The starting design was a 121-residue nanobody directed against a single-stranded DNA-binding protein from Morganellaceae. All structures and outcomes were computed, not measured, so each statement about binding is a prediction based on a modeled interface.

Target sequence: MELLNKVQLIARLGSSPKDNLKYSERNGEAMTYFSVAINRHDSEGKPITDWFNISAYGKIAEIAANFGQKGQLVYIEAKLQPTNNSCSIIMNFQTGVFRVLPNSRNTNAGAQNG

Starting nanobody, numbered sequentially along the chain: QVQLQESGGGLVQPGGSLRLSCAASGRTISDDSVSWFRQAPGKEREFVATAGIFPGNTFYADSVQGRFTVSRDNAKNTVYLQMNSLKPEDTAVYYCAIIVSLEPGNPYNYWGQGTQVTVSS

In silico complex, binder last:
Amino acid sequence: MELLNKVQLIARLGSSPKDNLKYSERNGEAMTYFSVAINRHDSEGKPITDWFNISAYGKIAEIAANFGQKGQLVYIEAKLQPTNNSCSIIMNFQTGVFRVLPNSRNTNAGAQNG
Amino acid sequence: QVQLQESGGGLVQPGGSLRLSCAASGRTISDDSVSWFRQAPGKEREFVATAGIFPGNTFYADSVQGRFTVSRDNAKNTVYLQMNSLKPEDTAVYYCAIIVSLEPGNPYNYWGQGTQVTVSS
């Protein structure tokens, strides 16, 4: 029986994933990282922006780099990975989804499968 | 079942050129990153180059940068490795592989049988 470790976000890209696309020198695996923002309001109605850093590996990194641009609304599926007293949000081929969602300023047409 | 078949290897003089092909069956590779690896006798298999999913997304090991070029022809379901300015140290069996699993430390699930490249005077 497998336990559940899943992160789902609808957020705006804070950076373009293509800007950090690179490949592993050891095995040629694609990887990138980018930020996403979620806007909300606190209990007094004031705007707050939550920022999250996402790392992506493999096919999903190439998809994010090809279709993602700063400012786009995206849907993401990822997982948590423990790090030094914190957690990273990571996407890989088997657990990752990256989809560009409709928005009024869309300069990159399309959604993609993860 | 996915199968990869390399071809185009052979004996060539130093400074010469060869083009390797990696033909896939059982899977359309237009959505896959395809990588080339090589293994010389008595050595560990080493990474050579990656043809990413999208145009312009290529990566090369330092030892082959500027001499080797990867390309793909999605209509033929084939990836190529153009090898120029070949050196004796490029002698190896060359393999192509596809990333479809992301198990830690083992990103490639499908491998070809390999094709021998020998660079000798």

CDR2 supplied much of the interface. Its I53 and F54 lay against a target helix, together covering K59, E62, I63, N66 and F67, while T50 and F59 rested on target Y23. In CDR1, S33 hydrogen-bonded to target E62, and the D31 backbone to target K59. Framework residues F37 and F47 joined P107 of CDR3 around target N27.

## Mutant 1: S101->I and L102->F

The complex bearing these CDR3 mutations was likely far looser than the starting one. Both original residues had only grazed the target near Q94. The mutant could not be placed reliably, leaving it unclear whether either larger side chain crowded the site.

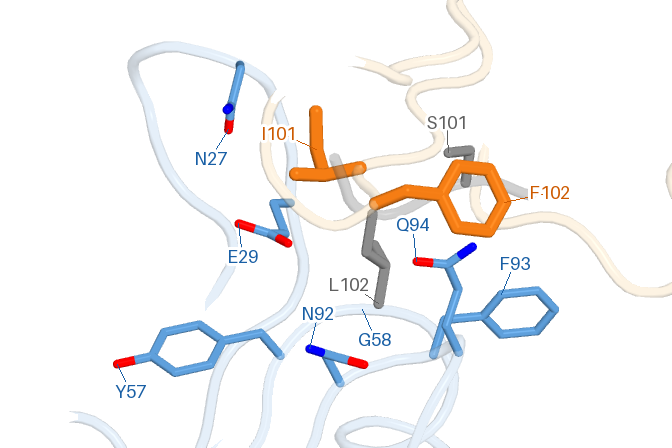
S101->I and L102->F near target E29, F93 and Q94, with old side chains gray, new ones orange and target residues blue. These views use one predicted model apiece and draw its polar contacts as dashes; the text counts only contacts that most of the models share.

## Mutant 2: N57->E and S101->G

Carrying these mutations, the complex appeared far less stable than the current lead's, and no dependable binding mode emerged. Binder N57, in CDR2, had lightly touched target L21, Y23 and E62. A glutamate there might repel E62, although glycine could also have loosened CDR3.

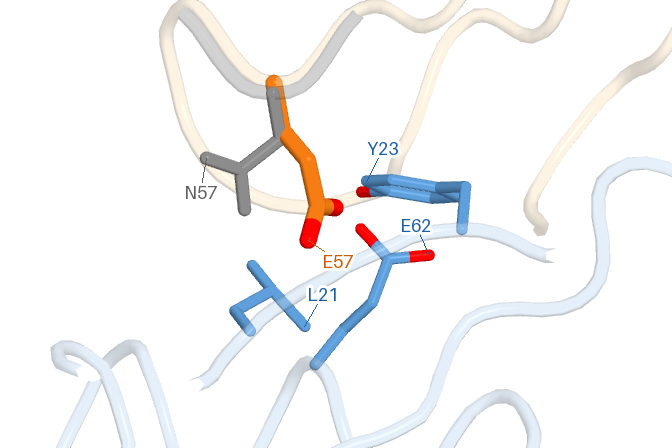
N57->E beside target L21, Y23 and E62, with the mutant laid onto the earlier design's pose.

## Mutant 3: T50->N and I53->L

These CDR2 mutations were predicted to impair binding. Binder L53 preserved the isoleucine's contacts, but N50 lost the threonine's hydrogen bond to the target G28 backbone and only brushed target Y23. Binder R27 also came near target K59, a potentially repulsive pairing of positive charges.

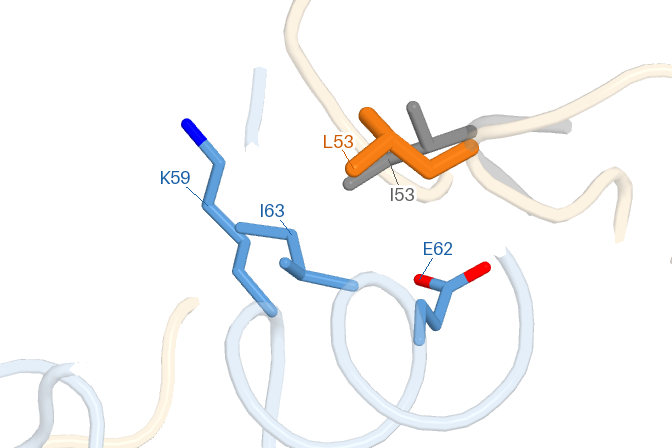
I53->L beside target K59, E62 and I63.

## Mutant 4: G52->K and L102->R

The resulting complex was likely much looser than the current lead's, and its geometry was unresolved. Binder G52 had sat at the edge of target Y23 and E62, possibly with no room for lysine. The effect of the CDR3 arginine could not be separated.

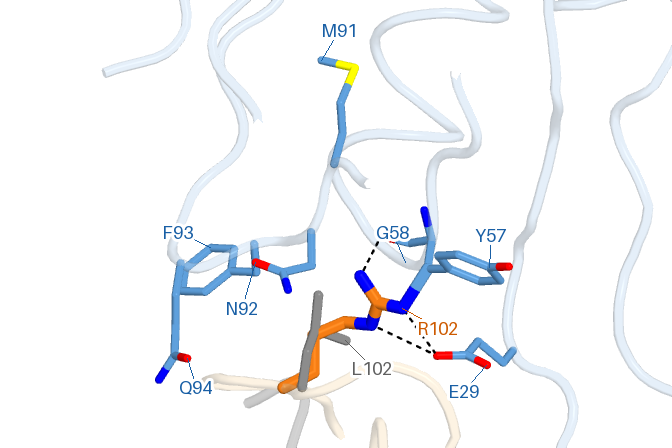
L102->R near target E29, N92, F93 and Q94.

## Mutant 5: I53->W and E103->G

With this pair, the complex appeared far less stable and had no reliable arrangement. Binder I53 had fitted against target K59 and E62, whereas E103 lacked a consistent partner. An oversized tryptophan was therefore a plausible, though unisolated, cause.

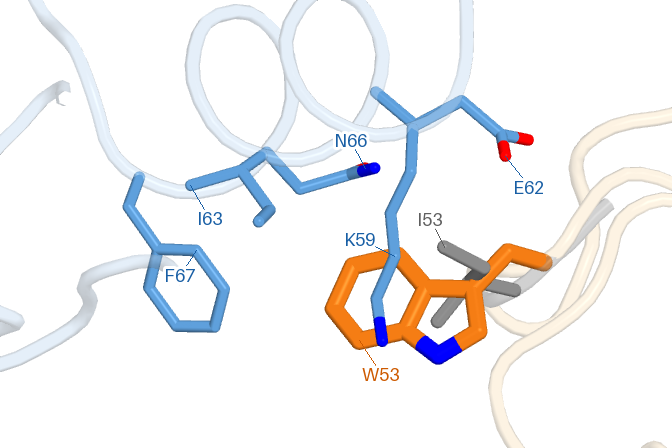
I53->W against target K59, E62, I63, N66 and F67.

## Mutant 6: T50->N and V100->L

These mutations had no apparent effect on predicted binding. Binder N50 rested on target G28 without the former hydrogen bond, L100 lost a faint contact with target F93, and S33 released target E62. New contacts may have compensated: binder N57 hydrogen-bonded to target E62, the L102 backbone bonded to target N92, and S101 met target Y57.

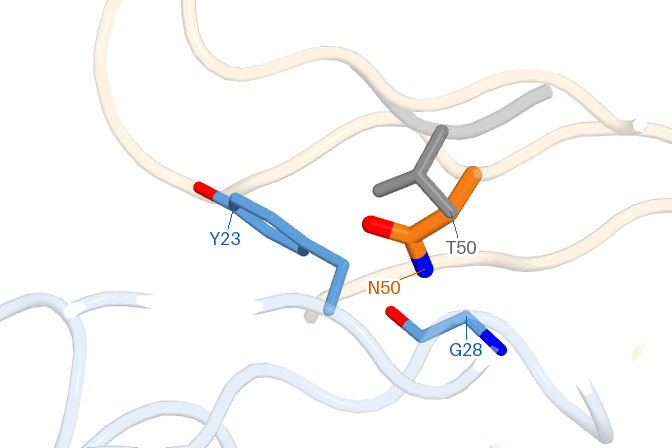
T50->N beside target Y23 and G28.

## Mutant 7: F59->H and S101->T

The complex bearing this pair was likely tighter, and the mutant became the current lead. Binder H59 kept a flat ring against target Y23 and E25 while adding a hydrogen bond to E25. Binder T101 hydrogen-bonded to target E29 and lay against G58, where serine had merely skimmed Q94. Both thus supplied polar partners to acidic residues, and either could have contributed. Binder D31 also gained a salt bridge with target K59.

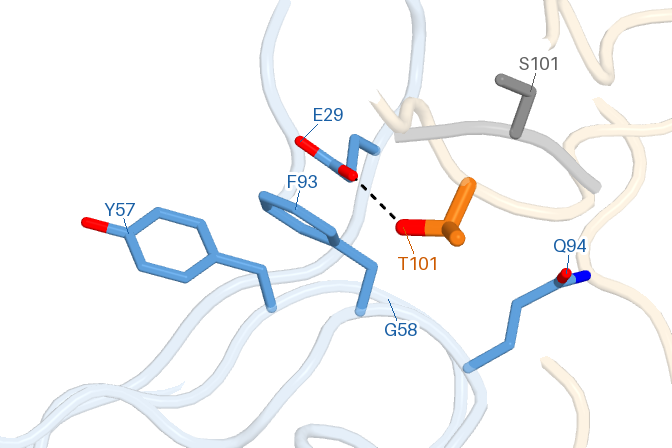
S101->T near target E29, Y57 and G58, with the old binder laid onto the new pose.

## Mutant 8: N57->Y and T101->N

Carrying these mutations, the complex appeared as stable as the current lead's. The binder's new tyrosine reached beyond target L21 to E62 and N66, hydrogen-bonding to the N66 backbone. However, binder N101 lost the bond to target E29, and the D31 salt bridge and H59 hydrogen bond disappeared. Gains and losses may have canceled.

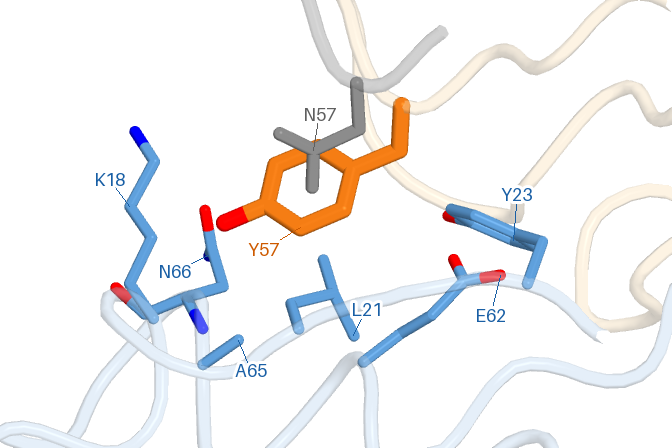
N57->Y among target K18, L21, E62, A65 and N66.

## Mutant 9: E103->W

This CDR3 mutation was predicted to impair binding. The glutamate had scarcely reached target Q94, whereas tryptophan lay against target K79. Further contacts formed elsewhere, so the contacts did not explain the decline.

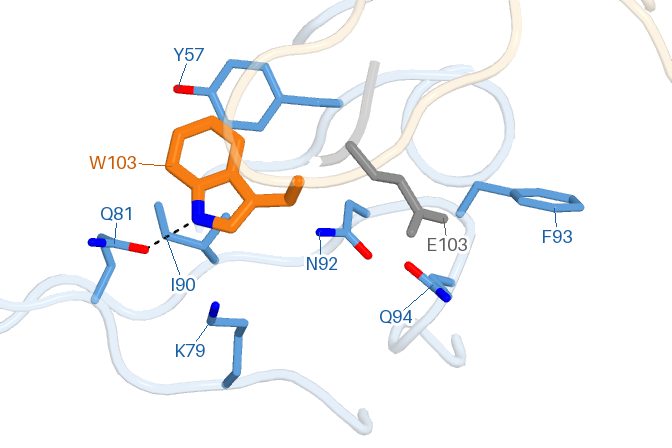
E103->W near target K79 and Q94.

## Mutant 10: S33->W

The complex with this CDR1 mutation was likely far looser than the current lead's, with no credible placement of the binder. Serine had hydrogen-bonded to target E62, and the much larger indole probably could not fit in its place.

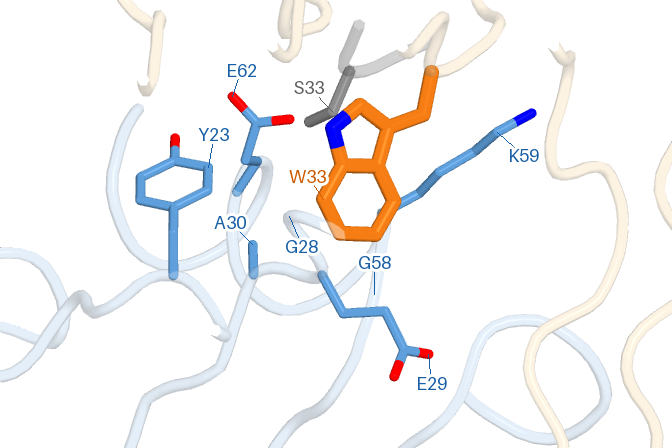
S33->W near target Y23, G58, K59 and E62.

## Mutant 11: P55->E and N109->H

Carrying these mutations, the complex appeared more stable, making this the current lead. In CDR3, H109 turned a marginal contact with target N27 into close packing and a hydrogen bond to its backbone. Binder position 55 made no lasting contact before or after. Histidine was the more evident explanation, but it was not tested alone.

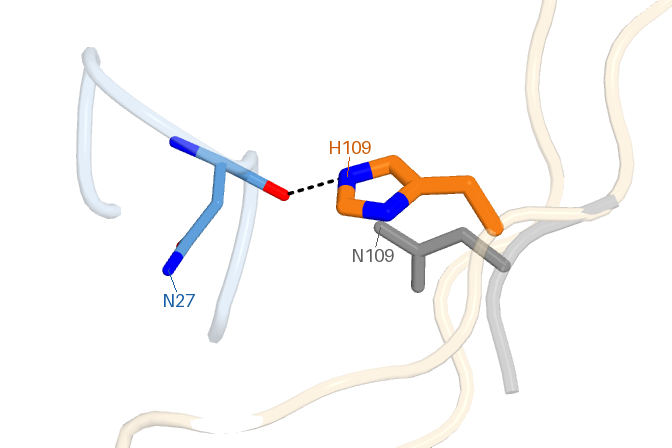
N109->H beside target N27.

## Mutant 12: L102->Q

This mutation appeared to leave predicted binding unchanged. Leucine had rested on target Q94, while glutamine only brushed N92 and Q94, suggesting that this hydrophobic contact contributed little.

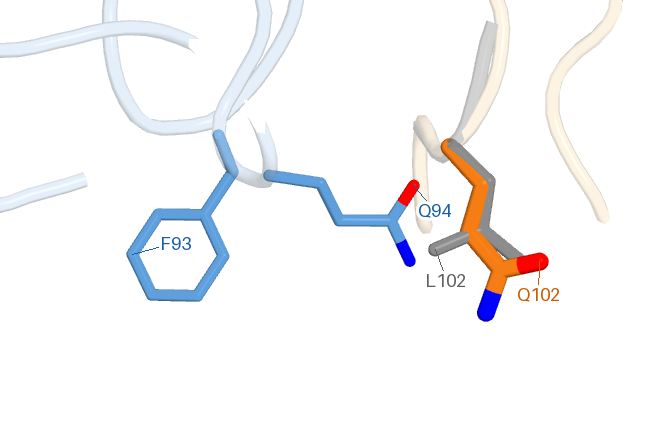
L102->Q near target F93 and Q94.

## Mutant 13: I99->G and G105->A

The complex bearing these CDR3 mutations was likely far looser than the current lead's. Binder position 99 lost its packing on target G28, and position 105 its backbone hydrogen bond to target E29. The binder shifted, and its D31 salt bridge broke. Removing a supporting side chain or restricting a flexible glycine could each have reshaped the loop.

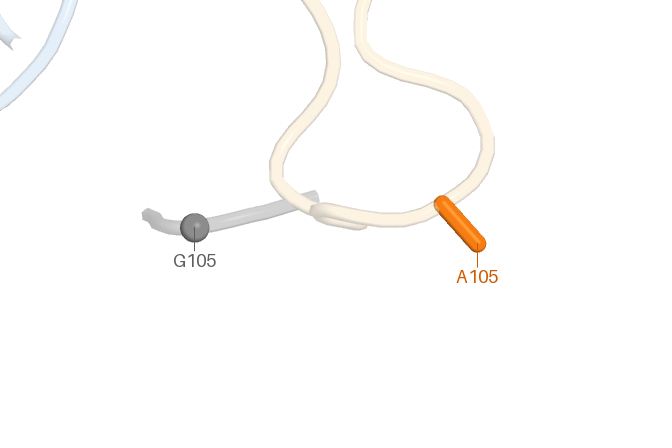
G105->A, with the old binder laid onto the new pose and no target residue close enough to draw.

## Mutant 14: D31->E and P104->M

With these mutations, the complex appeared less stable than the current lead's. Binder E31 retained the salt bridge to target K59. Binder M104 exchanged proline's packing on target Y57, I90 and N92 for a backbone hydrogen bond to Q94, and binder T101 lost its hold on target E29 and Y57. The rigid proline may have been organizing CDR3.

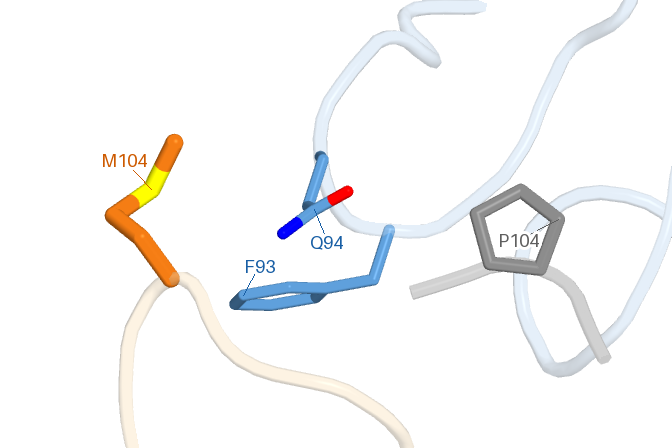
P104->M near target F93 and Q94, with the old binder laid onto the new pose.

## Mutant 15: D31->A and G52->K

This pair was predicted to impair binding severely and gave no trustworthy model. Alanine removed the charge that paired with target K59, while lysine again added bulk near target Y23 and E62. Either could have been responsible.

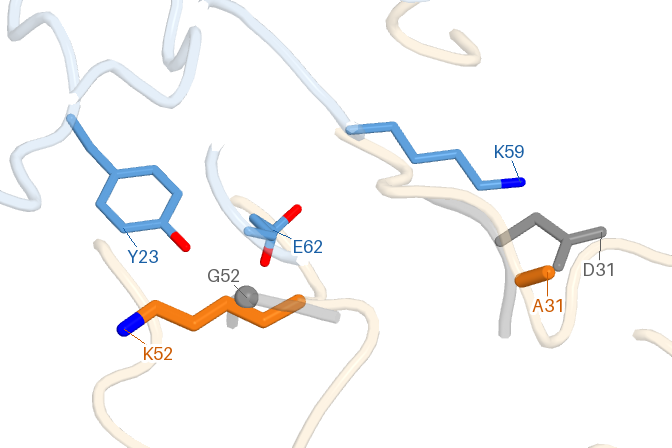
D31->A and G52->K near target Y23, K59 and E62.

## Mutant 16: S33->M and E103->Y

The resulting complex was likely looser than the current lead's. Binder M33 contacted target Y23, A30 and G58 but gave up the hydrogen bond to E62, and the binder's D31 salt bridge was lost. Binder Y103 remained peripheral. The added packing apparently did not repay the polar losses.

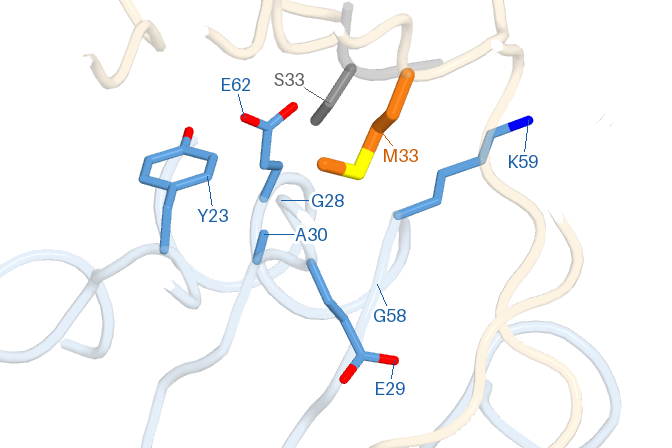
S33->M among target Y23, A30, G58 and E62.

## Mutant 17: G52->L

Carrying this mutation alone, the complex appeared far less stable and could not be modeled reliably. Together with both lysine mutants, this suggested that binder position 52 needed glycine's small size or backbone freedom, despite its slight contact with target Y23 and E62.

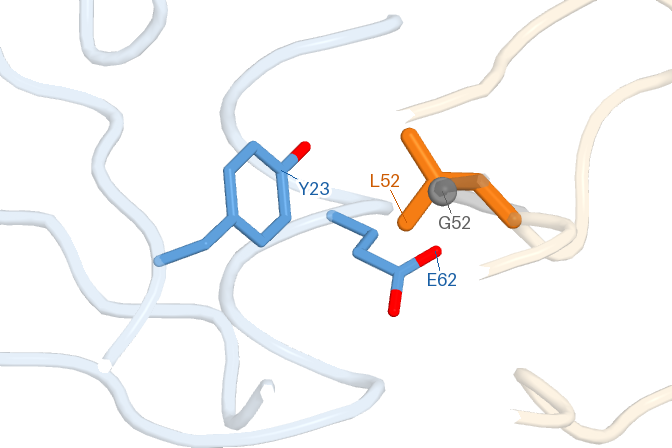
G52->L beside target Y23 and E62.

## Mutant 18: T101->S

This reversion appeared to have no effect on predicted binding. Serine kept the hydrogen bond to target E29 but lost contact with target Y57 and G58, while the binder's L102 backbone bonded to target N92. Threonine's methyl group seemed dispensable in this background.

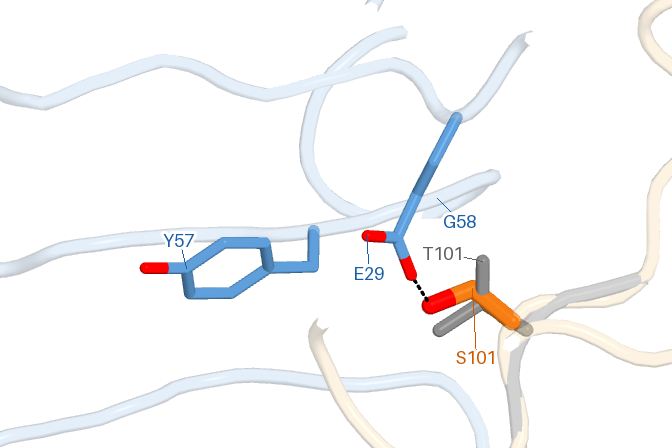
T101->S beside target E29, Y57 and G58.

## Mutant 19: N57->F

The complex bearing this mutation was likely tighter, and it became the current lead. Asparagine had rested only on target L21, whereas phenylalanine also covered K18, E62, A65 and N66. The ring probably buried the nonpolar parts of these residues. Tyrosine had reached similar ground in mutant 8, where the accompanying mutation may have masked a benefit.

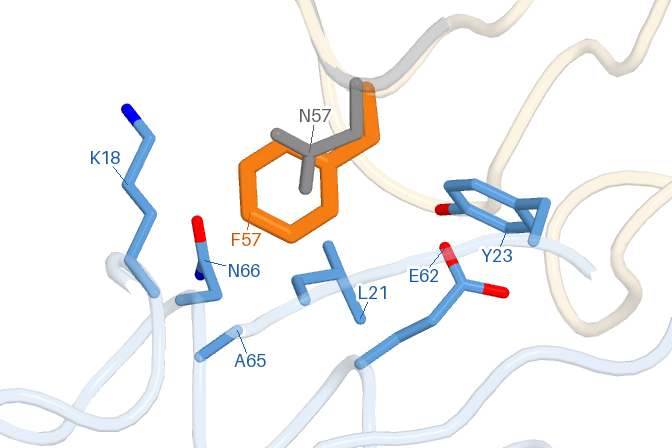
N57->F against target K18, L21, E62, A65 and N66.

## Final design and target preferences

Mutant 19 was the best design, carrying N57->F, F59->H, P55->E, S101->T and N109->H. Its interface was modeled with confidence, and its predicted binding was far better than the starting design's.

Final sequence: QVQLQESGGGLVQPGGSLRLSCAASGRTISDDSVSWFRQAPGKEREFVATAGIFEGFTHYADSVQGRFTVSRDNAKNTVYLQMNSLKPEDTAVYYCAIIVTLEPGNPYHYWGQGTQVTVSS

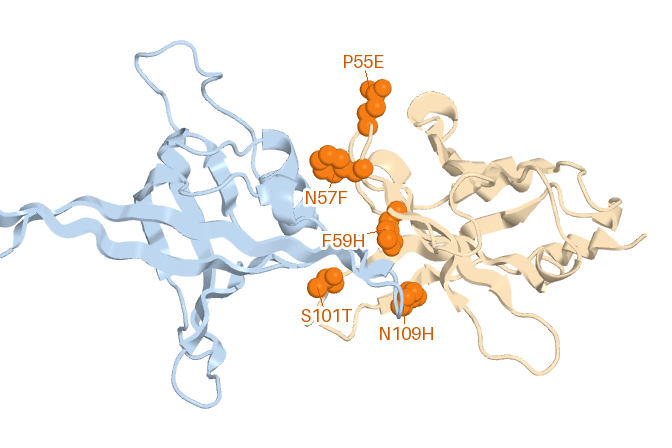
The final complex, with the target pale blue, the binder pale orange and side chains differing from the start as orange spheres.

The predictions favored hydrophobic CDR2 side chains against the target helix: I53 on target K59 and E62, F54 on E62, I63, N66 and F67, and an aromatic ring at binder position 57 spanning target L21 to N66. Along target residues 23 to 29, they favored packing combined with hydrogen bonding: binder H59 to E25, H109 to the N27 backbone, and threonine or serine at 101 to E29. The better designs also retained I99, P104 and G105 in CDR3, although these were only tested in paired mutations. Binder position 102 tolerated glutamine.

The predictions argued most clearly against replacing binder G52 or putting bulky residues at 33 or 103. With less certainty, they disfavored tryptophan at 53, a negative charge at 57, and removal of the acidic side chain at 31.